Notes on a Minibinder Against a Transglycosylase Family Protein

The target is a transglycosylase family protein from Burkholderiales; the sequence shown may be one domain of it.

Target sequence: MDFDATAYRCAPYVAAATARALVRAESDMQPWAIHVSGARLDRQPRTQAEAIVTAAALRAAGWDFDAGLAQINVRNIDRLGVPLERVFDPCTNLGLMQRILGECYWRARQSDCCEQRALREALSCYNAGSLREGLRNGYVARVVHAAGIETSRLRGEIRQSTVFFAGRQIIQEGSKK

Starting binder sequence, the first baseline: NKKSEEEKAEIRKELKYLKKRMEELQKQIEEAEKEGNKNLLMKLKFEKFFVENAYEAVKKELQ

The predicted pose of the binder on its target:
């Protein structure tokens, strides 16, 4: 995949590079990822079916968790009325990402005159529900860093060659552009 | 110091490219604003935001 193809189809108002930066920061591209607040799973789900069963059990027990490719929080899953079993489908997950990011974007735009700050606050809102907490917890910095890799041809090579930039280690194949 | 003139030239080329991308995105943003296309506006503003941050990061490598 065709991550770009899925993003173009299922989240058309979020550029594929933006979506990829978010998803890498959220789940490292893992479509069945589950992150539980205040706890840690013994291991991550290995299949979509396992992810659905795990998430259903967590919800029934009242845990706070994030689900899937873009780490959609259980409160948003409930609020938006999306069946839990569909949240782990990449297309559905990216569509939810777009919806929530859009809500956060317009909220941040109302409260700030500075474009750079408003966009950082929108990302903070996406992660934490707060215009500020995602700035303090390092999330926004992680997304901006990931997006630099996706946006800059030079930064993309640096990402693939982090060891190369140190100058003394393995030059990895897979750096393209 | 540590960067060759060839490396600095590549960095300057990248800065030029990123700046051109920012200018192009700004024009598209202005058009989307005139049309009232809220969804496209969000898309373009995030794109420009990330290009701006990439530009600043690459610019620091010239130091």
């Amino acid at each position: 995949m065709d991550f770009d193809a899925t993003a173009y189809r299922c989240a058309p108002y979020v550029a594929a590079a933006t979506a990829r930066a978010l998803v890498r920061a959220e789940s490292d591209m893992q479509p069945w990822a589950i992150h539980v607040s205040g706890a840690r799973l013994d291991r991550q789900p290995r299949t979509q079916a396992e992810a659905i069963v795990t998430a259903a059990a967590l919800r029934a027990a009242g845990w706070d968790f994030d689900a899937g490719l873009a780490q959609i929080n259980v409160r948003n899953i409930d609020r938006l009325g999306v069946p839990l079993e569909r949240v782990f489908d990449p297309c559905t997950n990216l569509g939810l990402m777009q919806r929530i990011l859009g809500e956060c974007y317009w909220r941040a735009r109302q409260s700030d005159c500075c474009e750079q700050r408003a966009l950082r606050e929108a990302l903070s809102c996406y992660n934490a529900g707060s215009l500020r907490e995602g700035l303090r917890n390092g999330y926004v910095a992680r997304v901006v860093h990931a997006a630099g890799i996706e946006t800059s041809r030079l930064r993309g090579e640096i990402r693939q060659s982090t060891v190369f930039f140190a100058g003394r280690q393995i030059i990895q194949e897979g750096s393209k552009k | 110091n540590k960067k060759s003139e060839e490396e600095k030239a590549e960095i300057r080329k990248e800065l030029k490219y990123l700046k051109k991308r920012m200018e192009e995105l700004q024009k598209q943003i202005e058009e989307a604003e005139k049309e009232g296309n809220k969804n496209l506006l969000m898309k373009l503003k995030f794109e420009k935001f990330f290009v701006e941050n990439a530009y600043e990061a690459v610019k620091k490598e010239l130091q």

No binding was measured: the structures and the effects described here are all the output of a structure prediction model.

1. The first variant combines p.Phe46Leu and p.Ala57Trp, both in the binder's second helix. In the baseline, Phe46 sits among the target's Thr18, Leu101, Tyr105, Leu119 and Leu123, while Ala57 has no steady target contact. Together, the mutations are computed to be strongly unfavorable, and the baseline stays. The model no longer places the binder reliably, so new contacts cannot be read. One possible reason is that leucine, smaller than phenylalanine and not aromatic, fills this greasy site less well, but the tryptophan at 57 may also contribute.

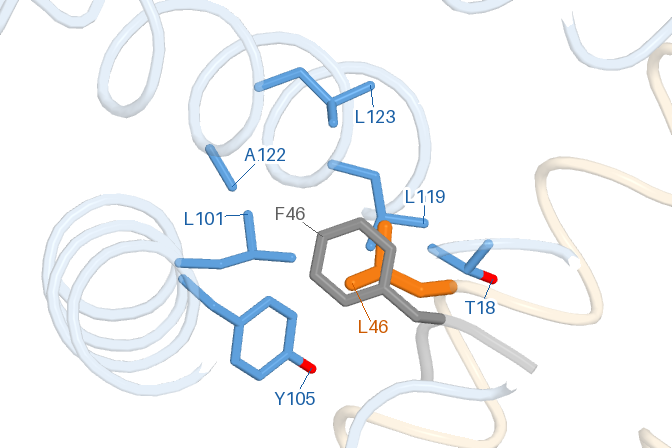
Close-up of p.Phe46Leu, with the old side chain in gray, the new one in orange and target residues in blue, including Thr18, Leu101, Tyr105 and Leu123. Dashes in these pictures mark polar contacts in a single prediction; the text follows the consensus of the predictions, so the two can differ.

2. The second variant pairs p.Phe46Trp with p.Asn53Gly, again in helix 2. Phe46 has the contacts just described; Asn53 hydrogen-bonds to the target's Arg120 and rests against its Val144. This pair, too, is computed to be strongly unfavorable, and the baseline is kept. The placement is again unreliable. Tryptophan is larger than phenylalanine, so the site may be selective for size, although glycine also removes the whole side chain at 53 and the two effects cannot be separated.

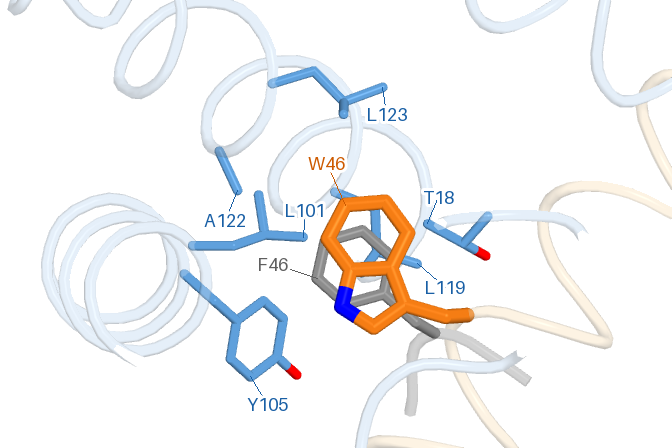
Close-up of p.Phe46Trp, with target residues Thr18, Leu101, Tyr105, Leu119, Ala122 and Leu123.

3. Next come p.Ser4Lys, in the loop at the start of the binder, and p.Asn53Asp. Ser4 touches nothing steadily on the target; Asn53 contacts Arg120 and Val144 as before. The combination is computed to be neutral, so the baseline does not change. Lys4 still finds no partner. Asp53 stays against Val144 but loses the hydrogen bond to Arg120, the binder shifts, and the binder's Phe49 leaves the target's Leu123. An acid near an arginine is sensible chemistry, but the aspartate may be too short to pair with it here.

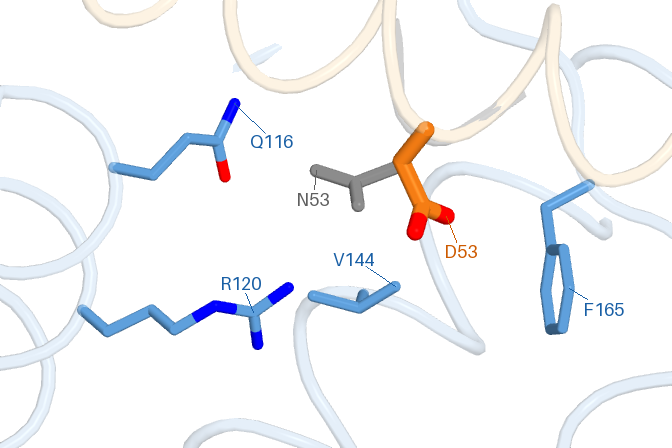
Close-up of p.Asn53Asp, with target residues Gln116, Arg120, Val144 and Phe165.

4. This variant carries p.Met42Trp and p.Lys45Arg, one helical turn apart. Met42 lies against the target's Tyr13, Gly102 and Tyr105. Lys45 forms a salt bridge with Glu115, though the target's like-charged Arg109 is close by. The two mutations are computed to be neutral overall, and the baseline stands. Trp42 keeps its old neighbors and adds Val14, Gln98, Leu101 and Trp106; Arg45 keeps the salt bridge and adds a hydrogen bond to Tyr105. Phe49 again loses Leu123. The contacts do not explain why so many additions bring no predicted gain.

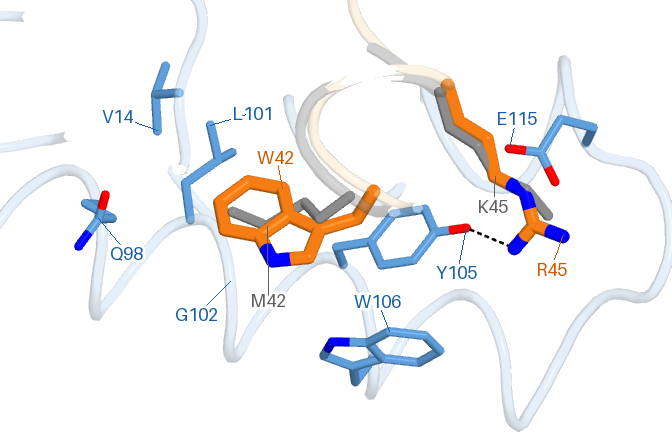
Close-up of p.Met42Trp and p.Lys45Arg, with target residues including Val14, Leu101, Tyr105, Trp106 and Glu115.

5. Here p.Phe50Val is joined by p.Ala54Gly, further along helix 2. Phe50 packs among the target's Thr18, Leu123, Val143, Val144 and Ala147, and Ala54 meets Thr151. The model computes a strongly unfavorable effect, leaving the baseline as it was. No dependable placement remains from which to list contacts. Valine is much smaller than phenylalanine and probably leaves part of the site unfilled, but glycine, which tends to loosen helices, could share the blame.

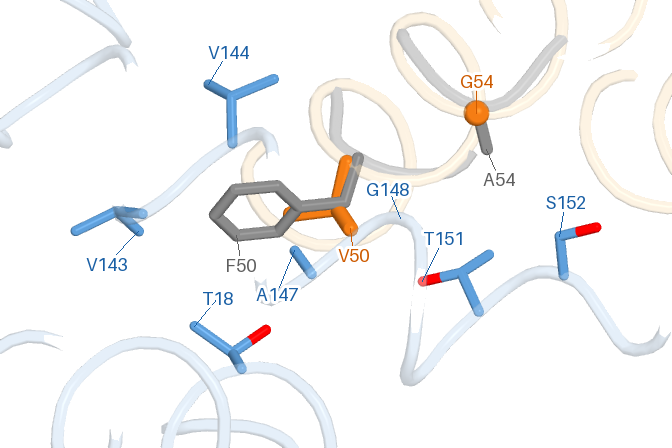
Close-up of p.Phe50Val and p.Ala54Gly, laid onto the earlier design's pose, with target residues including Thr18, Val144, Ala147 and Thr151.

6. This variant brings together p.Glu14Arg, in helix 1, and p.Glu52Ala, in helix 2. Glu14 makes only marginal contact with the target's Ser152, whereas Glu52 hydrogen-bonds to Gln116. Their joint effect is computed to be neutral, and the baseline is retained. Arg14 now lies against the target's Arg155, a pairing of like charges, and Ala52 keeps only a trace of contact with Gln116. Losing the hydrogen bond at 52 carries no visible predicted cost in this pair.

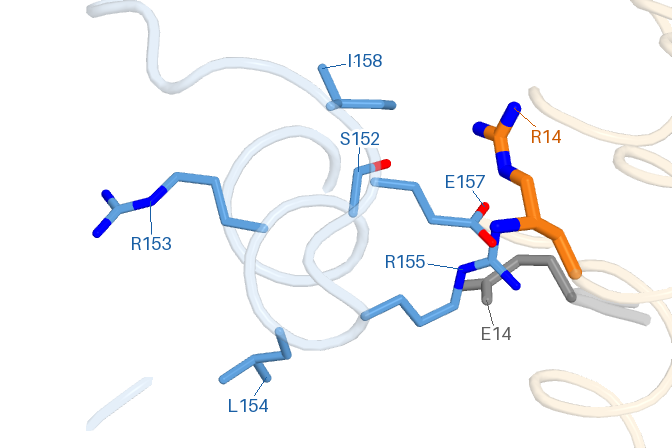
Close-up of p.Glu14Arg, with target residues including Ser152, Arg153, Arg155 and Ile158.

7. The mutations are p.Ile11Val, in helix 1, and p.Phe50Leu. Ile11 has no steady target contact; Phe50 still occupies the site formed by Thr18, Leu123, Val143, Val144 and Ala147. Computed to be strongly unfavorable, the pair is dropped and the baseline remains. The binder's placement is once more uncertain. Leucine, like the valine tried earlier, is greasy but lacks an aromatic ring, which suggests that position 50 needs more than a small greasy side chain.

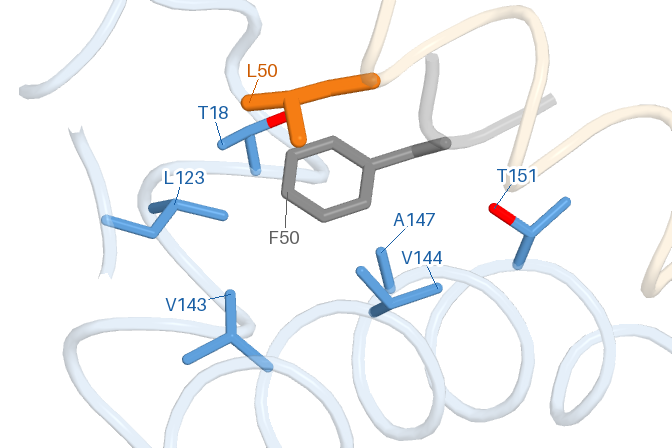
Close-up of p.Phe50Leu, with target residues Thr18, Leu123, Val143, Val144, Ala147 and Thr151.

8. Two acids change in this variant: p.Glu52Lys and p.Glu61Asp, both in helix 2. Glu52 hydrogen-bonds to the target's Gln116, and Glu61 forms a salt bridge with its Arg155. A strongly unfavorable effect is computed for the pair, so the baseline is unchanged. No reliable contacts can be listed. Lysine reverses the charge at 52, a greater change than the alanine tried there, while aspartate keeps the charge at 61 on a shorter side chain; the reversal is the likelier problem, but this remains an inference.

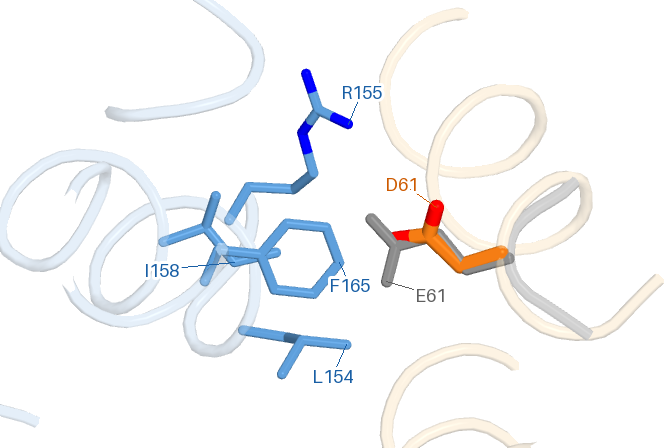
Close-up of p.Glu61Asp, laid onto the earlier design's pose, with target residues Leu154, Arg155, Ile158 and Phe165.

9. The next pair is p.Met42Phe and p.Asn53Glu. Met42 touches Tyr13, Gly102 and Tyr105 of the target; Asn53 hydrogen-bonds to Arg120 and packs on Val144. The combination is computed to be favorable and becomes the new baseline. Phe42 keeps the old contacts and adds Val14 and Leu101. Glu53 stays on Val144 and forms a salt bridge with Arg120. Phe46 gains Ala122, while Phe49 loses Leu123. An aromatic ring among greasy and aromatic neighbors and an acid facing an arginine both make sense, but their shares are not separated.

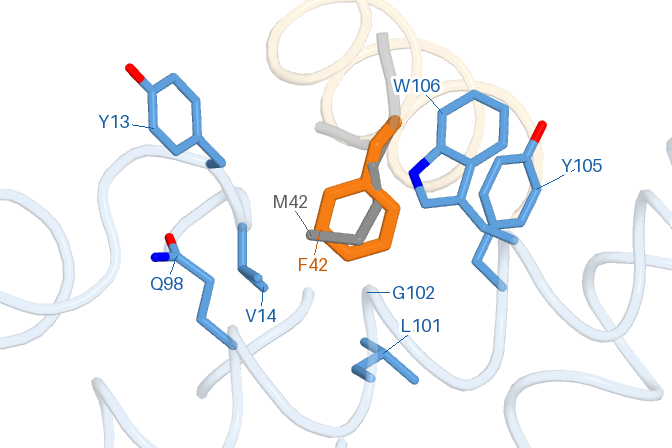
Close-up of p.Met42Phe, with target residues including Tyr13, Val14, Leu101, Gly102 and Tyr105.

10. Built on that baseline, this variant has p.Asn39Leu and p.Lys43Tyr, near the start of helix 2. Asn39 packs on the target's Tyr13, as does Lys43, whose side chain also hydrogen-bonds to the backbone of Pro12. The effect is computed to be strongly unfavorable, and the baseline holds. The binder shifts. Leu39 still meets Tyr13, while Tyr43 touches Tyr13, Val14, Ala15 and Phe165 and hydrogen-bonds to the backbone of Ser161. The lost bond to Pro12 may matter, but the contacts alone do not account for so large a drop.

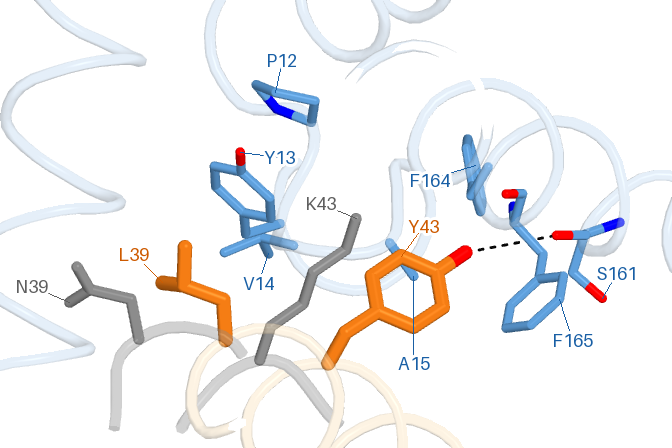
Close-up of p.Lys43Tyr and p.Asn39Leu, with target residues including Pro12, Tyr13, Ala15, Ser161 and Phe165.

11. Now p.Phe42Met, which restores the starting residue, is combined with p.Phe46Tyr. Phe42 contacts Tyr13, Val14, Leu101, Gly102 and Tyr105; Phe46 contacts Leu101, Tyr105, Leu119, Ala122 and Leu123. Together they are computed to be unfavorable, and the baseline persists. Met42 keeps only Gly102 and Tyr105. Tyr46 gains Thr18 and a hydrogen bond to the backbone of Leu119 but loses Tyr105 and Ala122, and Phe50 loses Leu123. The smaller set of contacts at 42 is one plausible reason; the added polarity at 46 is another.

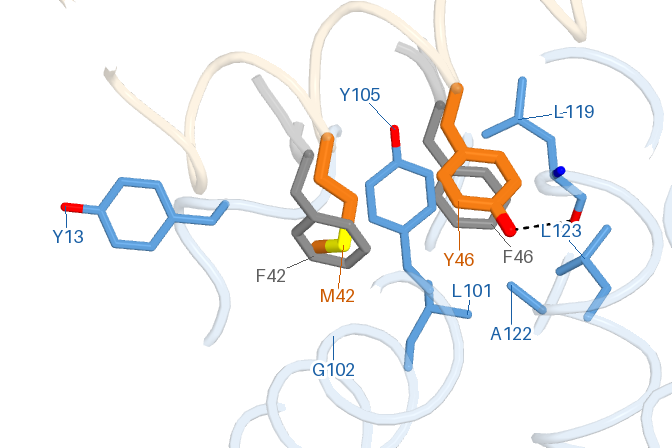
Close-up of p.Phe46Tyr and p.Phe42Met, with target residues including Tyr13, Leu101, Tyr105, Leu119 and Leu123.

12. This variant contains p.Asn39His and p.Leu40Glu, neighbors in helix 2. Asn39 rests on the target's Tyr13, and Leu40 makes no steady contact. The model computes the pair to be unfavorable, so the baseline is not replaced. His39 still rests on Tyr13, and Glu40 contacts nothing steadily. The listed contacts therefore do not explain the loss.

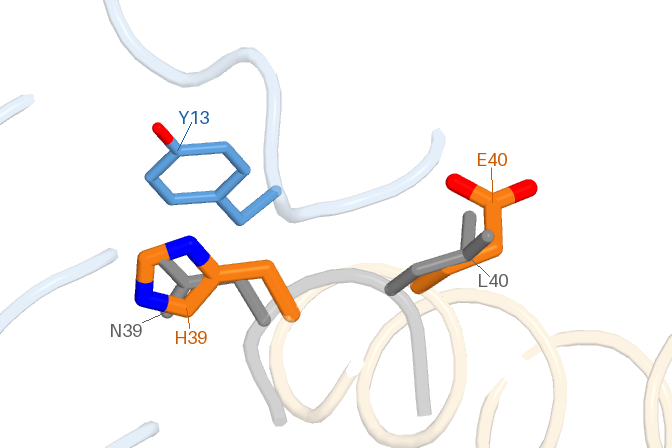
Close-up of p.Asn39His and p.Leu40Glu, with target residue Tyr13.

13. Both mutations here, p.Glu6Arg and p.Tyr17Gln, fall in helix 1, where neither old residue has a steady target contact. They are computed to be neutral, and the baseline carries on. The new side chains find no steady partners either, which fits the absence of a clear effect. Elsewhere, the hydrogen bond to the target's Gln116 passes from Glu52 to Glu53.

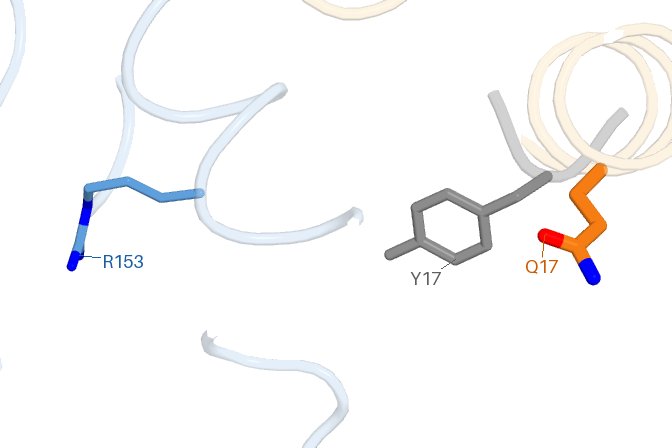
Close-up of p.Tyr17Gln, with target residue Arg153.

14. The pair p.Ile11Ala and p.Glu52Asp spans both helices. Ile11 has no steady target contact, and Glu52 hydrogen-bonds to Gln116. Again the computed effect is neutral, and the baseline stays in place. Ala11 makes no contact, Asp52 only grazes Gln116, and the binder's Lys13 comes near the like-charged Arg159 of the target. The shorter acid probably cannot keep the hydrogen bond, and that loss again seems tolerable.

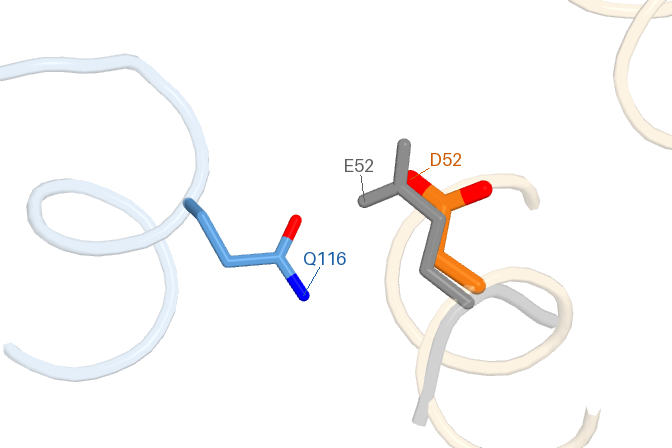
Close-up of p.Glu52Asp, with target residue Gln116.

15. Here p.Glu14Arg returns, now with p.Glu53Met. In this baseline Glu14 packs on and hydrogen-bonds to the target's Ser152, while Glu53 holds its salt bridge with Arg120 and touches Val144. The two are computed to be unfavorable, and the baseline survives. Arg14 has only slight contact with Ser152 and Arg153. Met53 keeps Val144 but, being uncharged, cannot form the salt bridge, which is a likely part of the loss; the share due to Arg14 is unknown.

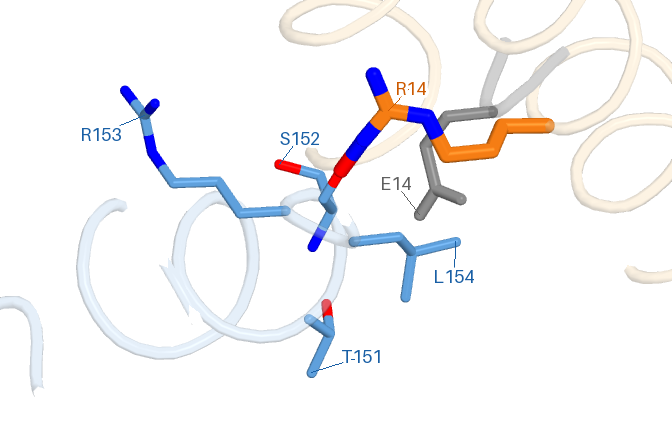
Close-up of p.Glu14Arg, with target residues Thr151, Ser152, Arg153 and Leu154.

16. The mutations p.Lys43Arg and p.Glu47Asp both preserve charge. Lys43 hydrogen-bonds to the backbone of Pro12 and packs on Tyr13; Glu47 packs on Ala15. Even so, they are computed to be unfavorable together, and the baseline is kept. Arg43 retains its contacts and adds Val14 and Ala15, whereas Asp47 scarcely reaches Ala15. Ala54 gains Gly148, but Phe50 loses Leu123 and Val143. The shorter acid and the weakened packing at 50 may outweigh the gains.

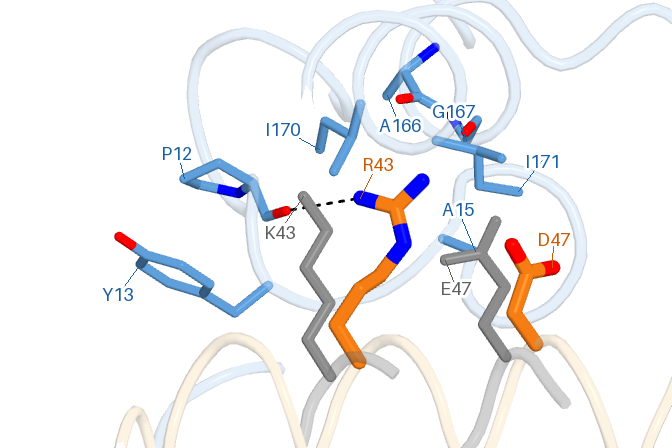
Close-up of p.Lys43Arg and p.Glu47Asp, with target residues including Pro12, Tyr13, Ala15, Ala166 and Ile170.

17. This variant joins p.Leu40Met and p.Phe50His. Leu40 has no steady target contact; Phe50 packs on Thr18, Leu123, Val143, Val144 and Ala147. The pair is computed to be strongly favorable and becomes the baseline. Met40 now packs on Tyr13. His50 keeps Thr18 and Ala147, adds Ala17 and hydrogen-bonds to Thr18. Leu41 reaches Trp106, Val51 reaches Thr151, and Phe46 exchanges Leu101 and Tyr105 for Thr18. Histidine is aromatic yet polar, so it may suit the threonine there, but the share due to Met40 is not isolated.

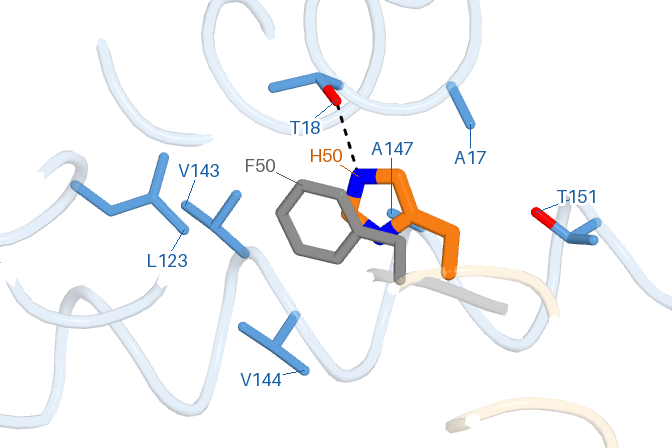
Close-up of p.Phe50His, with target residues including Ala17, Thr18, Leu123, Val144 and Ala147.

The best design is this last one, with p.Leu40Met, p.Met42Phe, p.Phe50His and p.Asn53Glu relative to the start; overall, the change is computed to be strongly favorable.

Final binder sequence: NKKSEEEKAEIRKELKYLKKRMEELQKQIEEAEKEGNKNMLFKLKFEKFHVEEAYEAVKKELQ

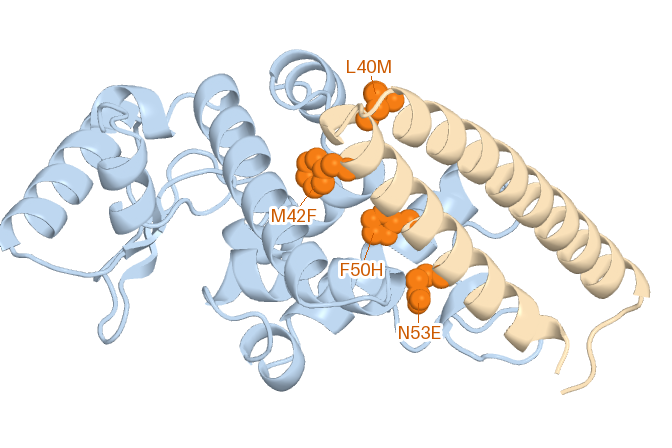
The whole final complex, with the target in pale blue, the binder in pale orange and the side chains that differ from the start as orange spheres.

What does this target want from a binder? The predictions favor a second helix that carries most of the interface. At 46 they favor phenylalanine, against the target's Thr18, Leu119 and Leu123: leucine, tryptophan and tyrosine all appear in losing pairs. At 42 an aromatic side chain suits the area around Tyr13, Leu101 and Tyr105; phenylalanine came with a gain, tryptophan with no change, and a return to methionine with a loss. At 50 histidine, beside Thr18 and Ala147, is in the best pair, while valine and leucine are in strongly unfavorable ones.

Charge matters too. Glutamate at 53 can pair with the target's Arg120, and lysine at 45 with its Glu115. Lysine at 43, bonded to the backbone of Pro12, looks worth keeping, since the arginine and tyrosine variants both lost ground. Asparagine at 39 also looks better left alone, though the contacts do not say why. Position 52 tolerates alanine or aspartate, but lysine is best avoided.

Helix 1 offers less to work with: changes at 6, 11 and 17 came in neutral pairs, apart from valine at 11, which was tested alongside the troubled leucine at 50. Most of these lessons rest on paired mutations, so they remain provisional. One caution is firmer: extra contacts alone do not guarantee a better prediction, as tryptophan at 42 and tyrosine at 43 both show.